Design review of a minibinder against a RelE/ParE family toxin

A tryptophan sits near one end of a helical face on the target, a type II toxin-antitoxin system RelE/ParE family toxin from unclassified Elusimicrobiota. Basic residues lie around it, and alanines, isoleucines and glutamines continue along the helix.

Target sequence: MNITIYFYPYKTDGYVKEHLEKLRLNPQRKAVWSRLAQDIAILQAEGLRSGQIDIKPLGGIHGGLWELRRKFDKINYRIYFVIHKGIFWLIHYLEKKSQTIPKNDANLLKKRSKEAINL

Starting binder, 79 residues: MSIEEWMSRPVIEDALDNVTPAGARAFYEVGRDYFREHPDDEELRRRLARAFLRLAEYFEERGDYPRARRAYRMYRRAA

Predicted complex (target, then binder):
Amino acid sequence: MNITIYFYPYKTDGYVKEHLEKLRLNPQRKAVWSRLAQDIAILQAEGLRSGQIDIKPLGGIHGGLWELRRKFDKINYRIYFVIHKGIFWLIHYLEKKSQTIPKNDANLLKKRSKEAINL
Amino acid sequence: MSIEEWMSRPVIEDALDNVTPAGARAFYEVGRDYFREHPDDEELRRRLARAFLRLAEYFEERGDYPRARRAYRMYRRAA
């Protein structure tokens, strides 16, 4: 049985979905959208032990924060997710320009992690 | 489920132009399980049928005949 993955905060819609749709609808960026969609499908089919995607545990508020990492055309893409009660919530999207996460994005990760565990 | 989002528009069809073997296998497994969980959703069935056919062709072109056969079976069931 596949893992349940939802878009934070509305399950079938949310912030990460909005970013992915912008990529899909831009012909010049549709290729990276394809790779990210495949990464998410692999996460859903194979879970955290997959050797086919690059994921990293970050710990977070309740130990369930993770980072999916994709490099494409010299851009470092990140999709952050929280695991709570067996559900994977995709909470944040980032095109990372440096090794450190900007303060605003880090604050959003904390806020959305806290809210996701109460859904 | 987020998979309904991926399958209900031609998400798989859009993705298949740049698909990798691991991605194709994942799309097949996710699609198969979703079909089994929602057998009475006719719009979903039609979209999954097109996806299974494209995946079957992908696997066949690469010589993965066992997976191609399984994907063709799913296509026939969903069509």

No experiment stands behind the structures or binding outcomes described here; all are predictions.

At the start, the binder's first helix lay against target W33, the following loop hydrogen-bonded to target Q38, and the second helix covered target A41, I42 and Q44. Each variant was made from the best design so far, called the reference, and compared with it. All replacements were in the binder.

The first variant combined N18Y, T20N and G23F. Loop residues N18 and T20 had hydrogen-bonded to target Q38, while G23 grazed target Q38 and I42. With these in place, predicted binding fell sharply. No reliable pose emerged. Crowding around Q38 was plausible, but no single replacement could be blamed.

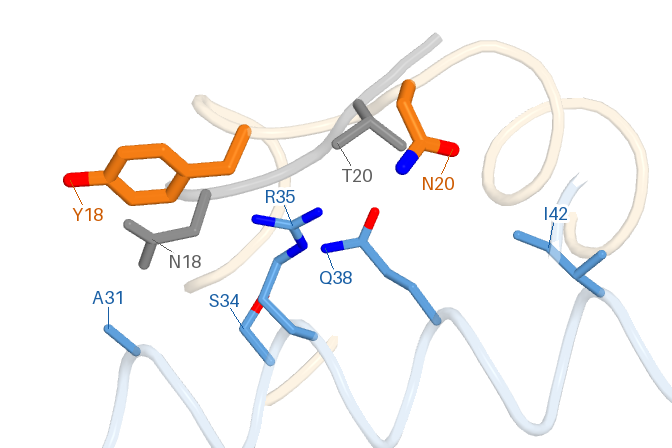
N18Y and T20N laid onto the earlier pose, with old side chains gray, new ones orange and target residues, including A31 and Q38, blue. These views use one predicted model apiece and draw its polar contacts as dashes; a bond that most other predictions lack is treated as absent in the text.

S2I, N18T and A26M changed a serine skimming target I5, Y6 and F7, the asparagine beside target A31, and an alanine on target A41 and I42. Computed affinity worsened greatly. The binder could not be placed with confidence, leaving the cause unresolved.

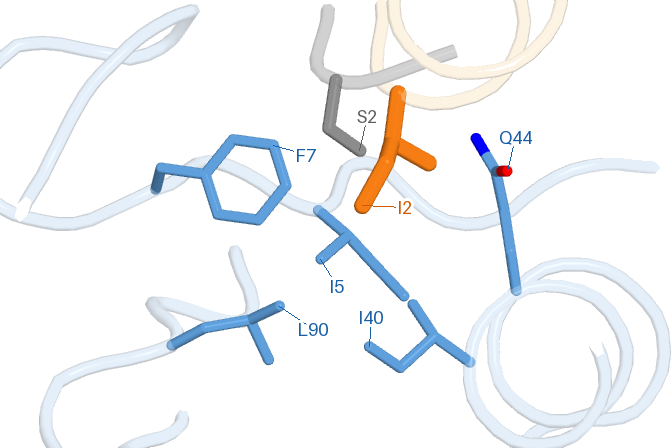
S2I near target I5, F7 and I40.

N18F alone replaced the loop asparagine, which touched target A31 and made a backbone hydrogen bond to target Q38. This variant was predicted to bind far less strongly than the reference. It gave no dependable pose; perhaps the loop, in this sequence, relied on asparagine's ease in forming turns.

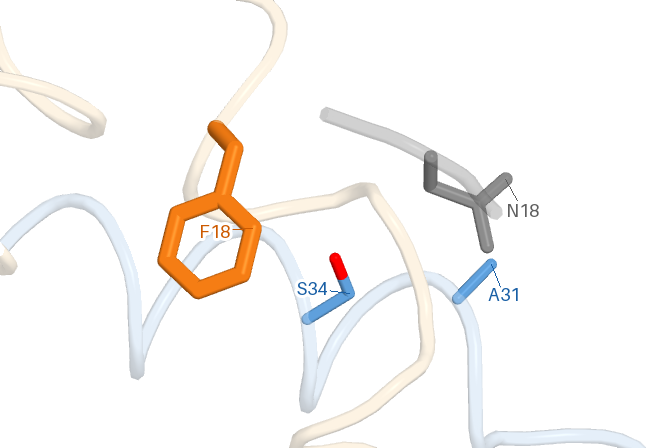
N18F laid onto the earlier pose beside target A31 and S34.

I3V, D14E and N18F came together. Besides the loop contacts of N18, I3 had brushed target Q44, and D14 had lain on target W33 with salt bridges to target R24 and K30. With all three in place, modelled binding fell steeply. The pose was too uncertain to show what the two conservative replacements contributed.

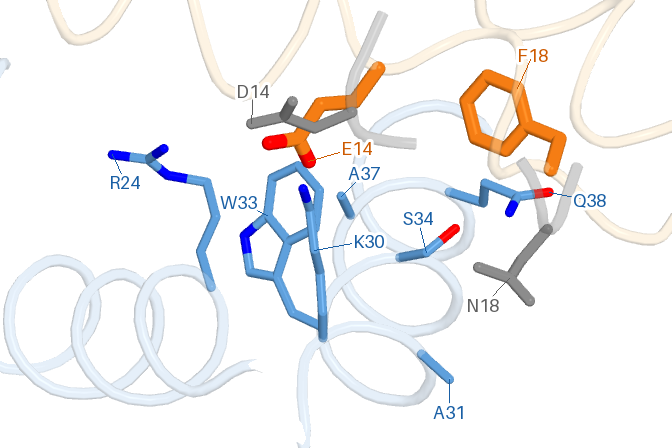
N18F and D14E laid onto the earlier pose near target R24, K30 and W33.

V30S replaced a second-helix valine resting on target Q44. Predicted affinity worsened. Serine made no lasting contact, and binder D33 lost its hydrogen bond to target N2. The position probably needed more nonpolar bulk to reach the target.

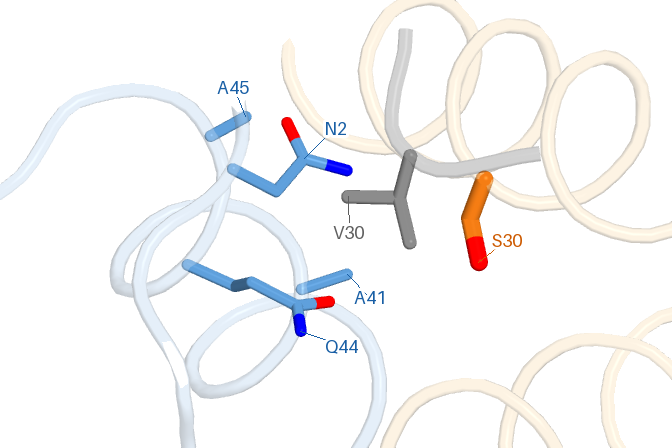
V30S near target N2, A41 and Q44.

A22S, G23D and D33E altered the second helix, where A22 touched target Q52, G23 lay near target Q38 and I42, and D33 bonded to target N2. The variant was expected to bind much more weakly than the reference. No trustworthy pose resulted. Burying a charge at position 23 may have been costly, though this was not isolated.

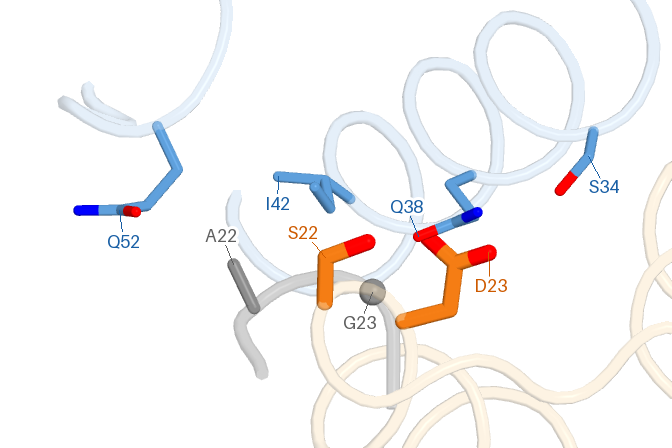
A22S and G23D laid onto the earlier pose near target Q38, I42 and Q52.

E4A replaced a first-helix glutamate that had no consistent target contact. With E4A in place, predicted binding rose greatly, and this became the reference. The alanine only grazed target Q44, but binder W6 gained contact with target K17, and binder M7 with target I40. Binder D14 lost its salt bridge to target K30. Alanine favors helices, so it may have helped this one settle against the target, an indirect effect that its own contacts could not confirm.

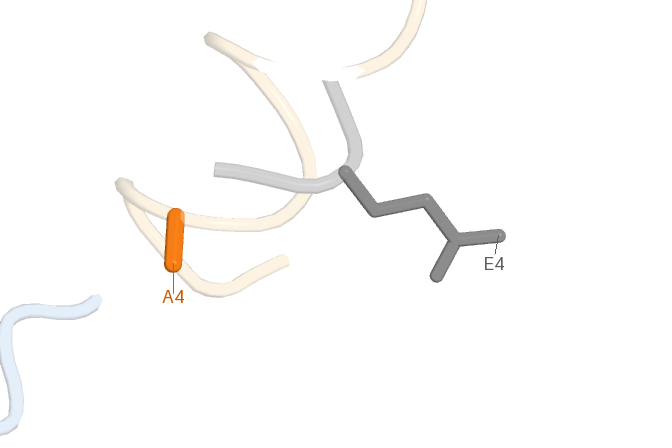
E4A, with the old binder laid onto the new pose and no target residue close enough to draw.

P10Y, N18F and V30I followed. P10 had no regular partner, N18 touched target A31, and V30 touched target Q44. Computed affinity improved, and all three joined E4A in the reference. F18 spread over target K30, A31 and S34 and kept the backbone bond to Q38. I30 reached target A41 as well as Q44, binder A22 gained target I42, and Y10 made no persistent contact. Broader packing probably helped, but the credit could not be divided. Given its earlier results, N18F apparently depended on the surrounding sequence.

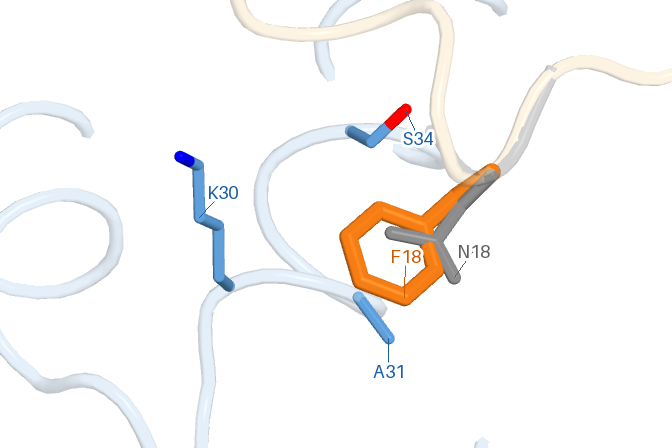
N18F beside target K30, A31 and S34.

E29R reversed the charge of a second-helix residue that brushed target A45. The variant was predicted to bind about as strongly as the reference and was not kept. Arginine lay against A45 and hydrogen-bonded to its backbone, while binder A22 lost target I42, possibly cancelling the gain.

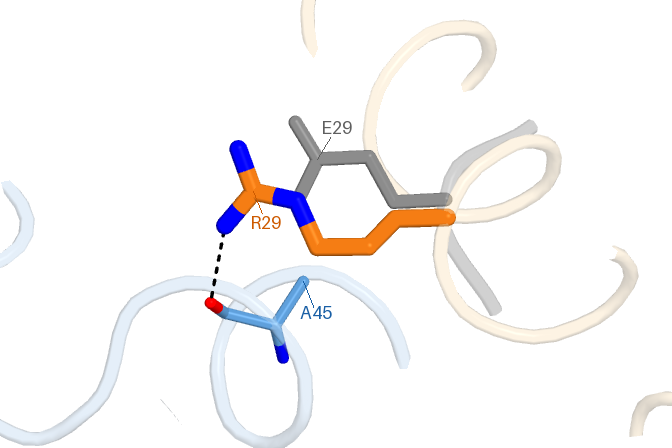
E29R beside target A45.

W6D, A15Q and F27T changed three packing residues: W6 on target F7 and L20, A15 on target W33 and S34, and F27 on target A37, Q38 and A41. With these in place, modelled binding fell sharply. No credible pose remained. Losing two aromatic rings or crowding the alanine's site could each have contributed.

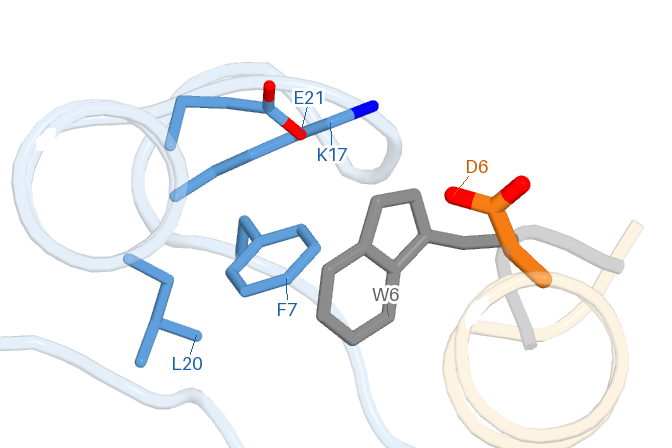
W6D among target F7, K17, L20 and E21.

I3P replaced an isoleucine that nestled against target I5, F7 and I40 and shared a backbone-to-backbone hydrogen bond with I5. Predicted affinity worsened. Proline touched target I5, Y6 and F7 but lost that bond and the I40 contact, and binder S2 left Y6. Proline's lack of an amide hydrogen was a likely cause, and new hydrogen bonds from binder M1 and D33 apparently did not compensate.

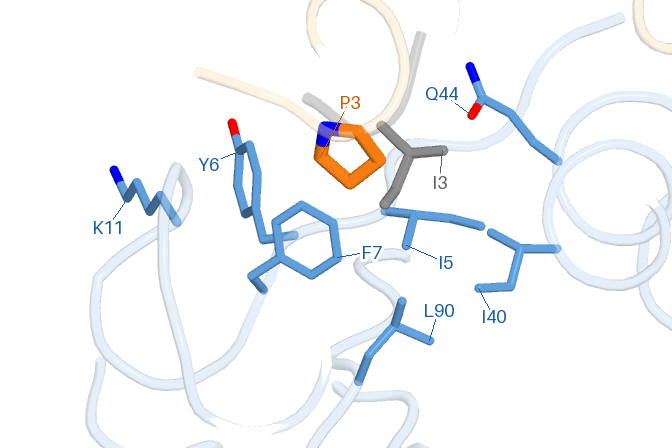
I3P near target I5, Y6, F7 and I40.

A15D, A22L and A26E enlarged three alanines, which had faced target W33 and S34, I42 and Q52, and A41 and I42, respectively. The variant was expected to bind far less strongly than the reference. Its placement was uncertain, but these close, largely nonpolar sites probably had little tolerance for the combined bulk and charge.

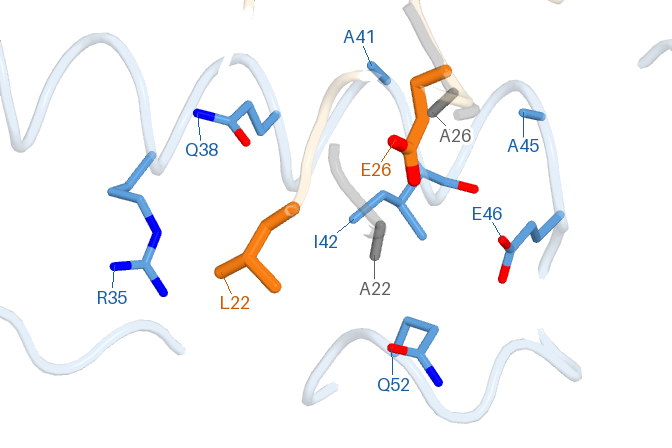
A26E and A22L laid onto the earlier pose near target A41, I42 and Q52.

A26M alone lengthened the side chain over target A41 and I42. With it in place, computed binding fell. Methionine kept both contacts and added target A45, but binder A22 lost target I42 and Q52, and binder I30 lost target Q44. The larger residue probably propped the second helix away from the surface.

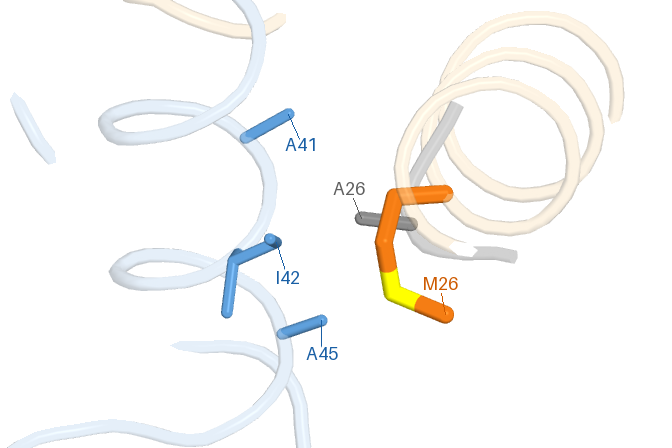
A26M beside target A41, I42 and A45.

T20E replaced a loop threonine that touched target R35 and hydrogen-bonded to target Q38 through both backbone and side chain. Predicted affinity was maintained, and the reference stood. Glutamate formed a salt bridge with R35 but kept only the backbone bond to Q38, apparently an even trade.

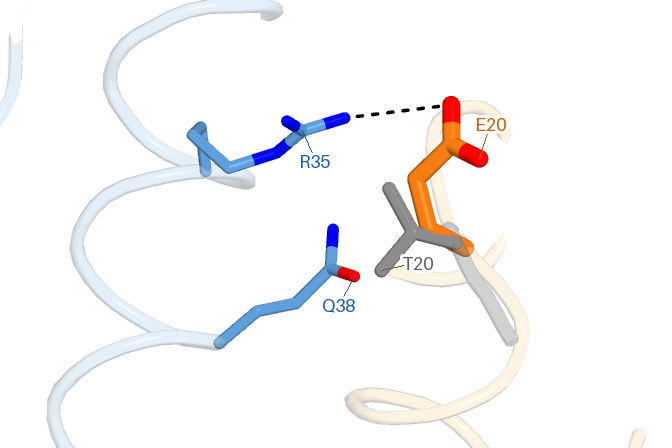
T20E beside target R35 and Q38.

D14S shortened an aspartate whose only steady partner by then was target W33. The variant was modelled as binding about as strongly as the reference and was not carried forward. Serine still touched W33, suggesting that the charge was dispensable in this design.

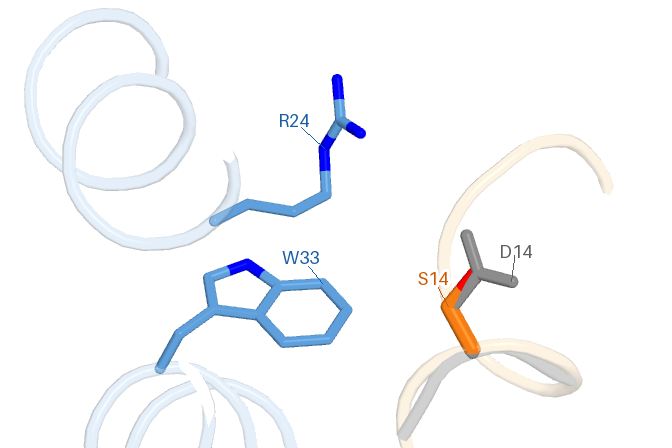
D14S near target R24 and W33.

T20E, A22V and R25P were combined. T20 had engaged target R35 and Q38, A22 had rested on target I42 and Q52, and R25 had skimmed Q52. With these in place, predicted binding stayed level, and the reference was retained. E20 and V22 made only glancing contacts and P25 none that lasted, while binder M1 gained a backbone bond to target Y10. The contacts did not clearly explain this tolerance.

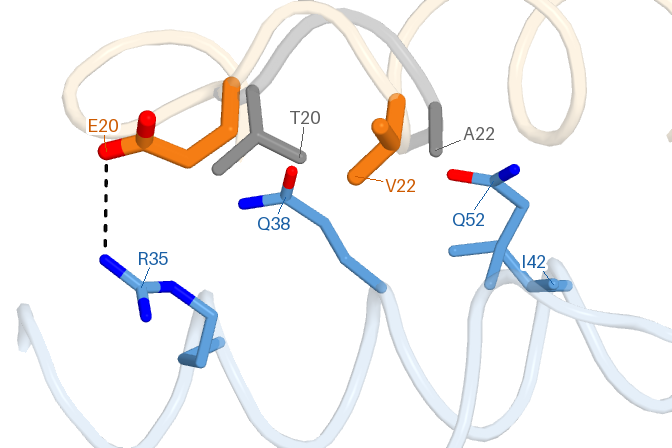
T20E and A22V near target R35, Q38, I42 and Q52.

F18L replaced the ring lying across target K30, A31 and S34. Computed affinity was maintained, and F18 stayed. Leucine kept A31, S34 and the backbone bond to target Q38. Binder A15 lost its packing against S34, and binder D33 bonded to target N2. An aromatic ring therefore seemed unnecessary here.

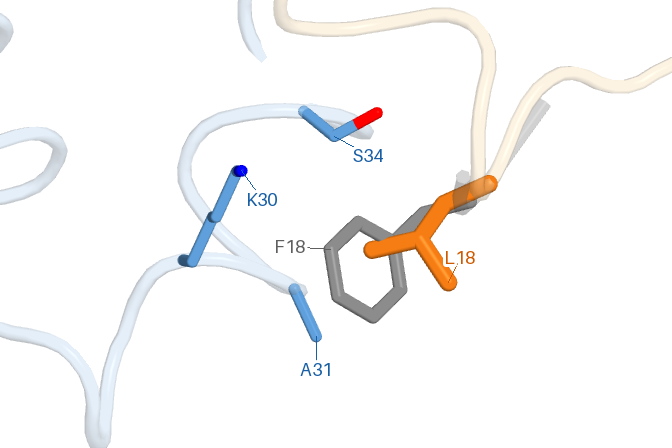
F18L beside target K30, A31 and S34.

The best design carried E4A, P10Y, N18F and V30I. It had a confidently modelled interface and was predicted to bind far better than the start.

Final sequence: MSIAEWMSRYVIEDALDFVTPAGARAFYEIGRDYFREHPDDEELRRRLARAFLRLAEYFEERGDYPRARRAYRMYRRAA

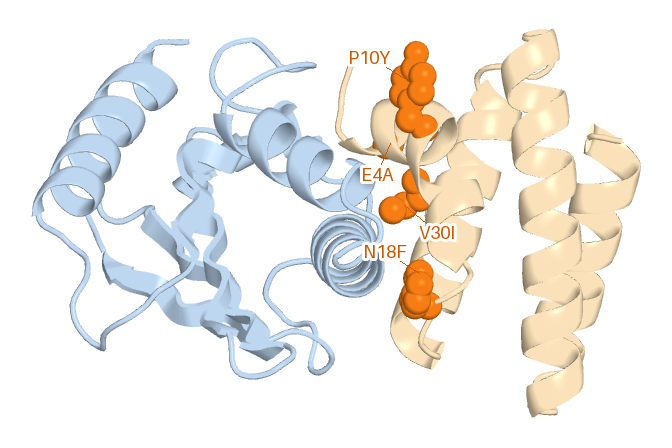
The final complex, with the target pale blue, the binder pale orange and side chains that differ from the start as orange spheres.

The predictions favored a binder with nonpolar side chains along its first helix: I3 against target I5, F7 and I40, with its backbone free to bond to I5; W6 on target F7 and L20; M7 on target A37, I40 and A41; and V11 and A15 on target W33. Alanine was much preferred to glutamate at binder position 4. In the loop, they favored backbone hydrogen bonds to target Q38 and accepted threonine or glutamate at position 20. Phenylalanine or leucine suited position 18 alongside the other retained replacements.

On the second helix, they favored a small A26 over target A41 and I42, with bulk supplied by F27 and a nonpolar residue such as isoleucine at position 30. They argued against proline at 3, methionine at 26 and serine at 30. Acidic residues at binder positions 6, 15, 23 and 26 also looked best avoided, although that evidence came only from combined replacements.